Nanobody substitutions at the surface of Gem-associated protein 7

The target is Gem-associated protein 7 from Spizellomyces, or possibly one domain of it. The site is made of strands, adjoining loops and one helical residue, and it mixes hydrophobic side chains with polar and charged ones. The binder is a 124-residue nanobody.

Target sequence: MDITADLRGKLREQSLRFWLGITDRTPEASLHLYDRNVVTGKLRGTDSTAELFNIRDLKTPVGIYPEAQVRSGDVRYLTIEL

Starting nanobody: QVQLQESGGGLEQAGDSLRLSCAASGLTSSNYAMGWFRQAPGKEREFVAYINGGGSIMYYTNSVKGRFTISRDNAKNTVYLQMNSLKPEDTAVYYCARSRGGFALDDDSYYYYWGQGTQVTVSS

Here is the predicted structure of the unmutated complex.
Amino acid sequence: MDITADLRGKLREQSLRFWLGITDRTPEASLHLYDRNVVTGKLRGTDSTAELFNIRDLKTPVGIYPEAQVRSGDVRYLTIEL
Amino acid sequence: QVQLQESGGGLEQAGDSLRLSCAASGLTSSNYAMGWFRQAPGKEREFVAYINGGGSIMYYTNSVKGRFTISRDNAKNTVYLQMNSLKPEDTAVYYCARSRGGFALDDDSYYYYWGQGTQVTVSS
Repeated sequence: MDITADLRGKLREQSLRFWLGITDRTPEASLHLYDRNVVTGKLRGTDSTAELFNIRDLKTPVGIYPEAQVRSGDVRYLTIEL
Repeated sequence: QVQLQESGGGLEQAGDSLRLSCAASGLTSSNYAMGWFRQAPGKEREFVAYINGGGSIMYYTNSVKGRFTISRDNAKNTVYLQMNSLKPEDTAVYYCARSRGGFALDDDSYYYYWGQGTQVTVSS
């Protein structure tokens, strides 16, 4: 058995469990963008390629978007209230 | 003075795809939020999609979620609308619009500059 393939299988399972929990709880998150803007909202999940975060009630300097997508590559880091 | 020019409209069949472009001229910086709006005959202009100045945040009206994708190339001062799984209800003149800041909402009052529009017609 290829040990590398087995380890990748375990990491995929852990990632799926994490995102299933996020989808269920939709916790509040703060997304710190590279332009120093911080936006907050309820984290719903990510797309199948992990290129986008789906955020409910995204709060921005000009108002709230009920449903928004944030490009994951443009987020320096995020914090999640679990 | 900022000018916006839409292109890429045309006649398509239901289920087809089409990509709209919006080129901005008169700009040396491209950190402003952009939107796509559309107006069908006899209807008021409605919001379609939004992208912030940095290109990191996108928002869509419900009827186009999962079918349309907004994107931008700030080096080219161009915003795109990829329209997949077209429906006859998508028939409209599509306008791109630009705000005065890095963020805007889905109300046309947030957008200061407007293009002349490009016609998209979808037959069943």

All structures and outcomes here are computed, and none rests on a binding measurement. Residues are numbered sequentially along each chain, not by an antibody scheme. Substitutions are always in the binder, and each is made on the best design so far and compared with it.

At the start, the binder's CDR2 loop forms backbone hydrogen bonds with target Q69 and R71 and lays side chains against target V39, L58 and Y65. CDR3 meets target N37 and the stretch from T60 to Y65.

1. What does L105W do in CDR3? It is computed to be strongly unfavorable. Binder L105 rests against target V62, G63 and Y65, whereas the tryptophan variant yields no reliable model of the complex. The large indole may not fit beside this loop, though there are no trustworthy contacts to confirm that. Leucine stays.

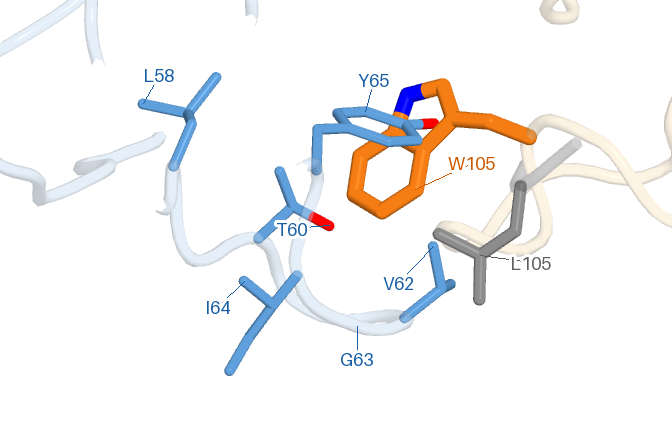
L105W laid onto the earlier design's pose near target V62, G63 and Y65, with the old side chain gray, the new one orange and target residues blue. Each close-up shows one of several predicted models, with close polar atoms joined by dashes; the text follows the consensus of the predictions, so the two can differ.

2. How does L105G fare at the same position? Predicted affinity increases, and this becomes the best design so far. Glycine gives up the leucine's packing and only grazes target V62, so added contact cannot explain the gain. Together with the tryptophan result, this suggests that bulk is a burden here, or that CDR3 benefits from a more flexible backbone.

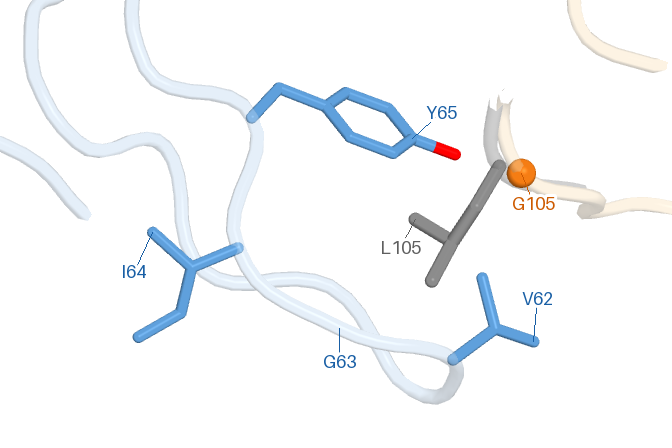
L105G beside target V62, G63, I64 and Y65.

3. What follows from S56N in CDR2? The substitution is expected to reduce affinity, so serine is kept. Both residues make a backbone-to-backbone hydrogen bond with target R71 and lie against target D74. These unchanged contacts leave the loss unexplained, although the larger amide may be harder to accommodate.

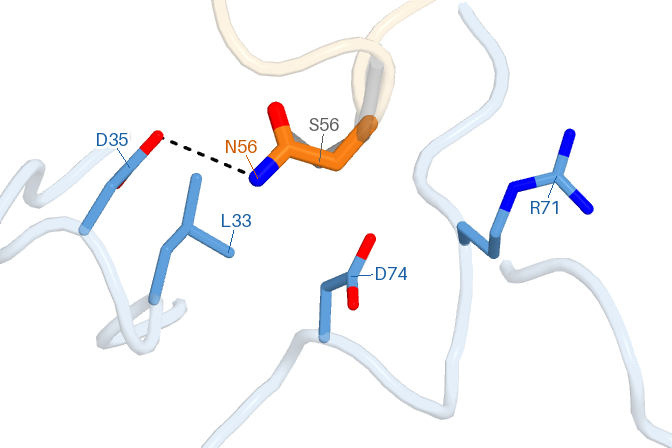
S56N with target L33, D35, R71 and D74.

4. What is the effect of F103M in CDR3? It is predicted to be deleterious and is not adopted. The phenylalanine spans target N37, V39, T60, P61 and V62, while methionine reaches only P61 and V62. Binder I57 also loses touch with target V39. A flexible chain, although hydrophobic, seems to cover this patch less well than a broad, flat ring.

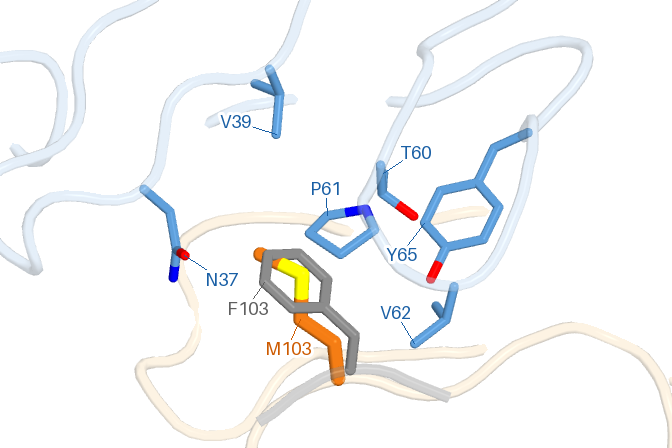
F103M among target N37, V39, T60, P61, V62 and Y65.

5. How does the neighboring position respond to G102Y? The change is computed to be favorable and is carried forward alongside L105G. The glycine has no lasting contact with the target. Tyrosine lies against target D35 and N37 and hydrogen bonds to D35. It probably suits this polar spot because it offers both a ring for packing and a hydroxyl that can donate to a carboxylate.

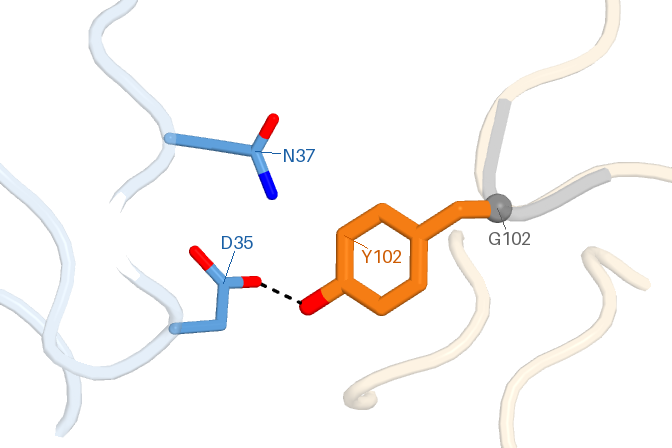
G102Y beside target D35 and N37.

6. What happens with N31T in CDR1? It is predicted to be neutral, and asparagine remains. Neither residue makes sustained contact with the target, so exchanging one small polar side chain for another has little to act on.

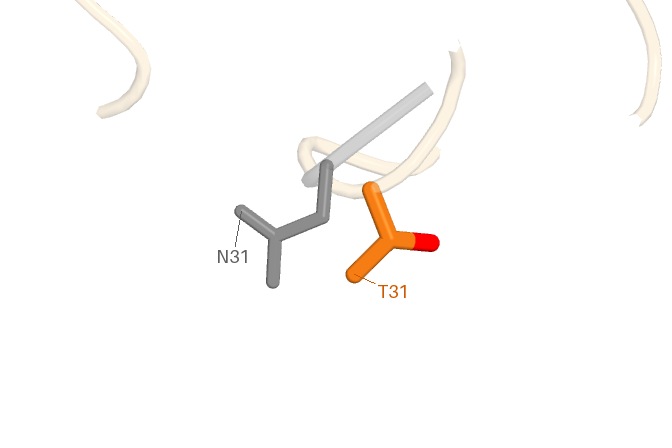
N31T, with no target residue close enough to be drawn.

7. What does Y102L do in CDR3? Predicted affinity decreases, and tyrosine stays. Leucine keeps neither the hydrogen bond to target D35 nor the packing against D35 and N37, and binder F103 loses its contact with target V39. Hydrophobic bulk alone is apparently a poor match for these polar residues.

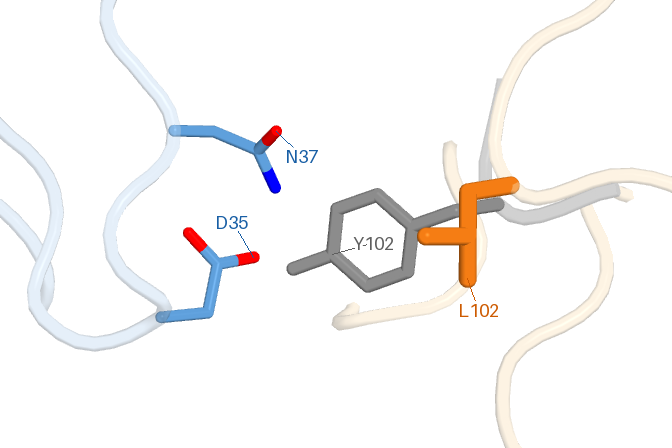
Y102L near target D35 and N37.

8. How does Y110Q, later in CDR3, compare? Predicted affinity is essentially unchanged, and the substitution is not kept. Tyrosine and glutamine both just brush target V62. Binder Y102 also stops packing against target N37, with no evident cost in the prediction.

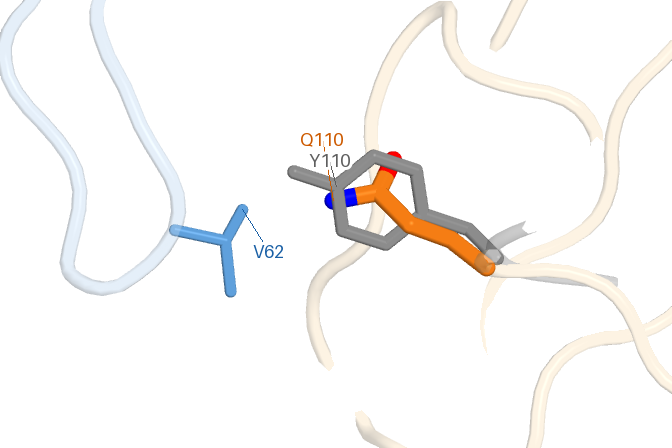
Y110Q near target V62.

9. What comes of Y102P? It is computed to be unfavorable, so tyrosine is again retained. Like leucine, proline loses the contacts with target D35 and N37, and binder F103 no longer reaches target V39. Proline also constrains the backbone, but the similar leucine result suggests that losing the tyrosine's interactions is explanation enough.

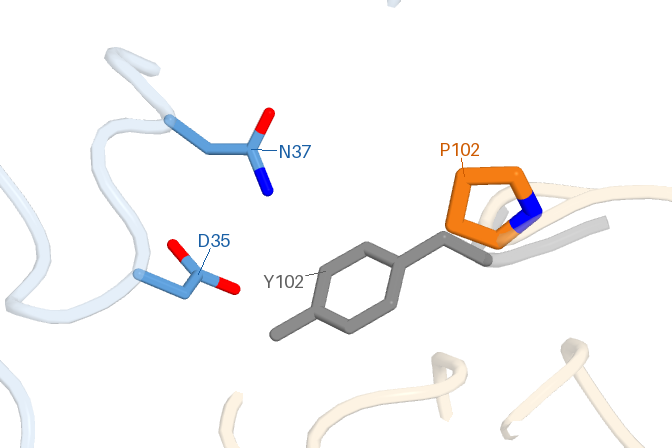
Y102P near target D35 and N37.

10. What does S56E bring to CDR2? It is expected to reduce affinity and is set aside. Glutamate keeps the backbone bond with target R71 and the contact with D74, adds packing on target L33 and V75, and hydrogen bonds to the backbone of target Y34. Binder M58 gains contact with target R71, and binder F103 with target L33. However, binder I57 loses target V39, and binder Y102 loses both its bond to and its packing on target D35. These losses may outweigh the gains, and a negative charge near target D35 and D74 may add to the cost. Since neutral asparagine also lowers predicted affinity, size could matter as well as charge.

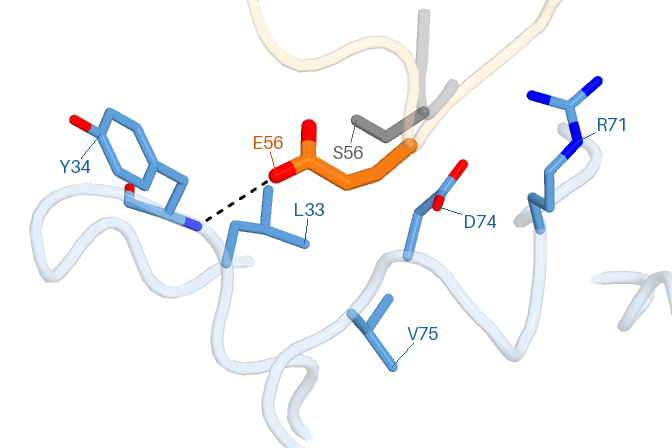
S56E with target L33, Y34, R71, D74 and V75.

11. How does I57L fare in CDR2? Predicted affinity decreases sharply, and isoleucine stays. Isoleucine touches target V39, L58 and Y65, while leucine keeps only the last two. The side chains are isomers, so the likely cause is shape: branching next to the backbone appears to fit this hydrophobic patch better than branching one carbon farther out.

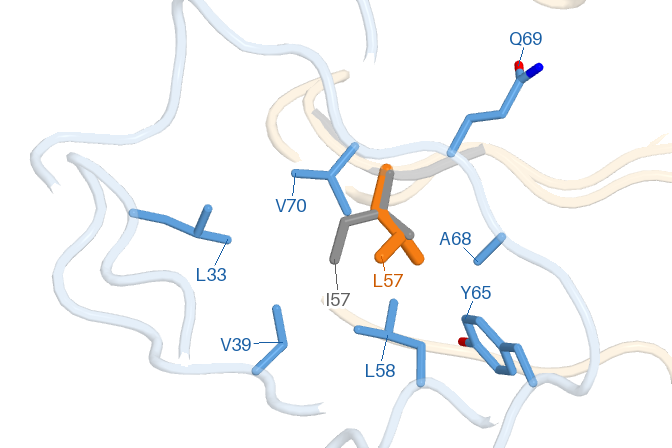
I57L among target L33, V39, L58, Y65, Q69 and V70.

12. What is the result of Y50L, at the beginning of CDR2? It is predicted to be beneficial and joins G102Y/L105G in the best design so far. Binder Y50 both hydrogen bonds to and packs against target Y65. Leucine keeps only the packing, while binder I57 gains contact with target V70. The smaller side chain may let CDR2 settle more closely, which would more than repay the lost hydrogen bond.

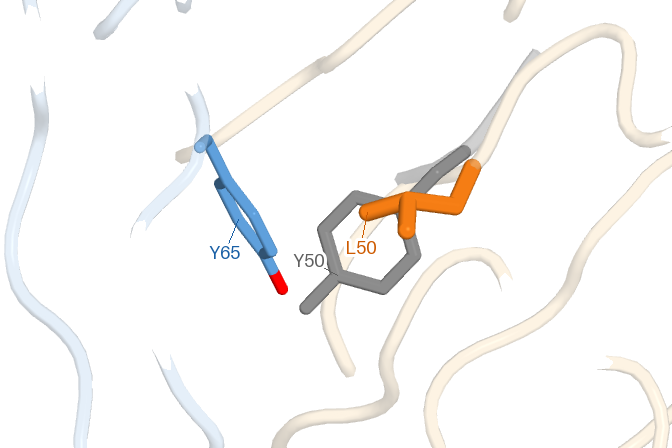
Y50L beside target Y65.

13. What does S99G do in CDR3? It is computed to make no real difference, so serine is retained. Neither residue engages the target consistently. Binder F103 loses its contact with target V39, which shows that this contact can go without a clear predicted penalty.

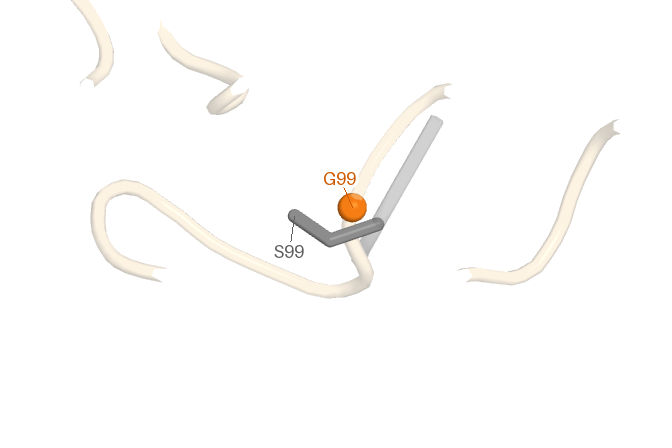
S99G, with no target residue close enough to be drawn.

14. How does Y110S compare? It is predicted to be neutral and is not carried forward. In the best design so far, binder Y110 packs against target V62 and hydrogen bonds to its backbone. Serine keeps neither interaction, suggesting that they contribute little on balance.

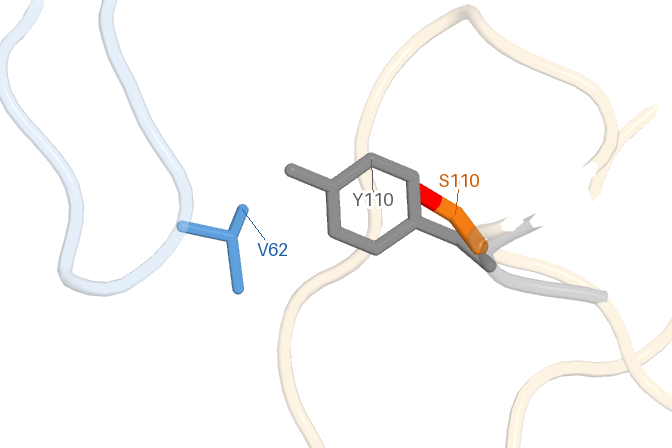
Y110S near target V62.

15. What about Y110K, which introduces a positive charge? Predicted affinity stays about level, and tyrosine remains. Lysine also loses both interactions with target V62 and finds no steady partner of its own. With glutamine, serine and lysine all tolerated, the position appears permissive.

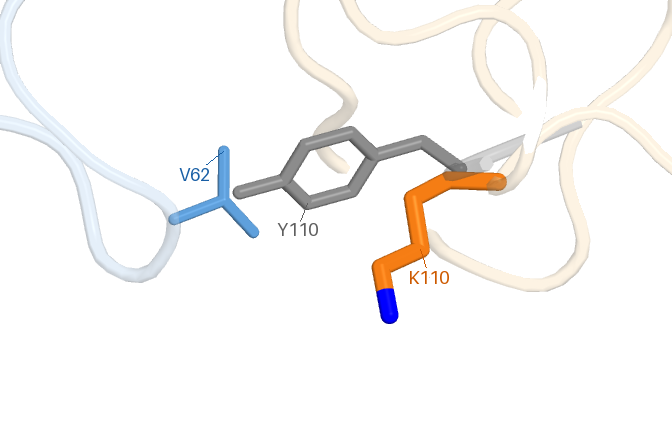
Y110K near target V62.

16. What is the effect of Y59D in CDR2? It is expected to reduce affinity greatly and is dropped. The tyrosine lies along target Y65, P66 and E67, whereas aspartate touches only Y65. The likely costs are the lost ring surface and a negative charge placed near target E67.

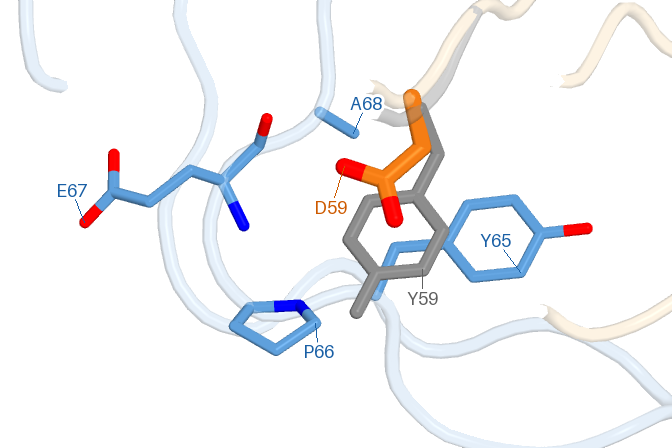
Y59D beside target Y65, P66, E67 and A68.

17. How does F103Q fare in CDR3? It is predicted to be highly deleterious, and phenylalanine stays. The ring covers target N37, V39, T60, P61 and V62, but with glutamine the complex cannot be modelled with confidence. Read alongside the milder predicted loss for methionine, this suggests that the patch needs a nonpolar side chain, preferably an aromatic one.

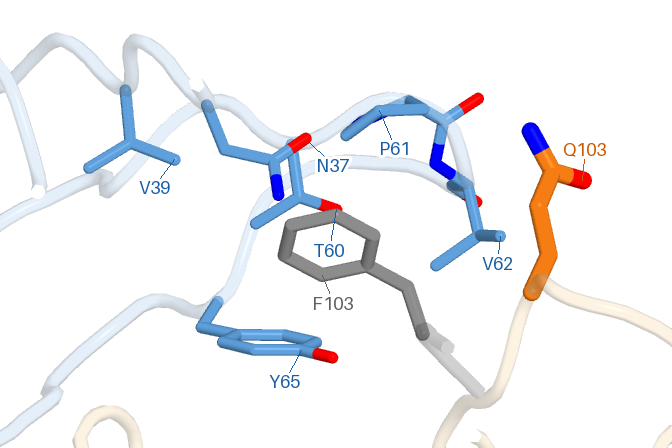
F103Q laid onto the earlier design's pose, with target N37, V39, T60, P61, V62 and Y65.

18. What does L50I do in CDR2? The computed outcome is about the same, and leucine is kept. Both side chains pack against target Y65. Unlike position 57, this position seems indifferent to where the side chain branches.

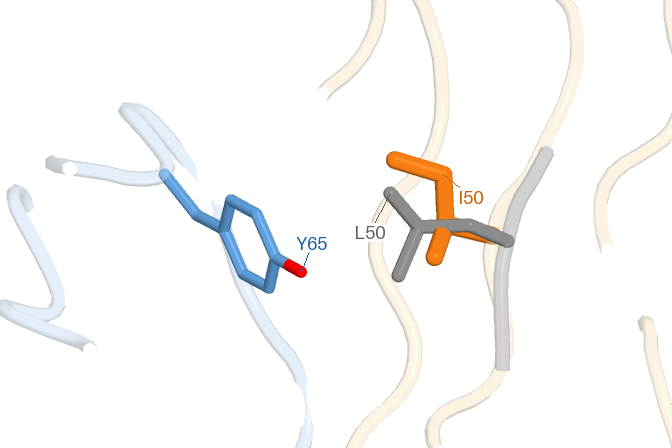
L50I beside target Y65.

19. What follows from Y59F? It is predicted to be neutral, so tyrosine remains. Phenylalanine preserves the packing along target Y65, P66 and E67, and the binder's framework residue K65 gains contact with target E67. In light of the aspartate result, the ring seems to matter here and the hydroxyl to be dispensable.

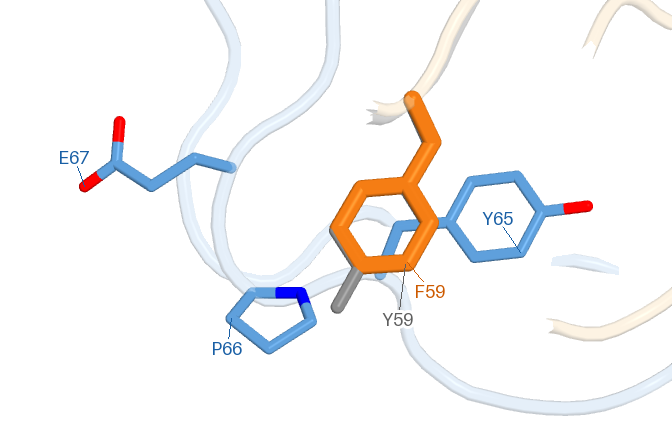
Y59F beside target Y65, P66 and E67.

The best design overall is Y50L/G102Y/L105G, whose predicted affinity is far higher than that of the starting nanobody. Its interface is modelled with confidence and includes a salt bridge between binder K65 and target E67.

Final nanobody: QVQLQESGGGLEQAGDSLRLSCAASGLTSSNYAMGWFRQAPGKEREFVALINGGGSIMYYTNSVKGRFTISRDNAKNTVYLQMNSLKPEDTAVYYCARSRGYFAGDDDSYYYYWGQGTQVTVSS

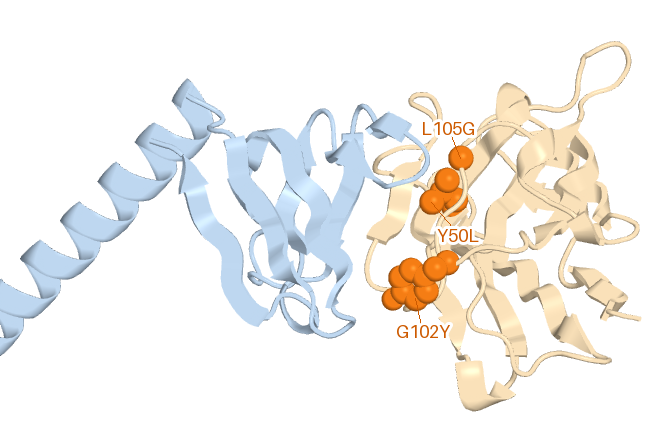
The whole final complex, with the target pale blue, the binder pale orange and the side chains that differ from the start as orange spheres.

Against this target, the predictions favor an interface carried by binder positions 57, 59, 102 and 103. They favor isoleucine at 57 against target V39, L58, Y65 and V70, and an aromatic ring at 59 along target Y65 to E67. Tyrosine is preferred at 102, where it bonds to target D35, and phenylalanine at 103, across target N37, V39 and T60 to V62. Backbone hydrogen bonds from binder S56, M58 and A104 to target R71, Q69 and Y65, respectively, accompany this packing in the model.

Around that core, the predictions favor modest size: serine at 56, leucine or isoleucine at 50, and glycine at 105. Positions 31, 99 and 110 tolerate the substitutions tried. The computed results argue against tryptophan at 105, asparagine or glutamate at 56, leucine at 57, and replacing the rings at 59, 102 or 103 with nonaromatic side chains, above all aspartate at 59 or glutamine at 103.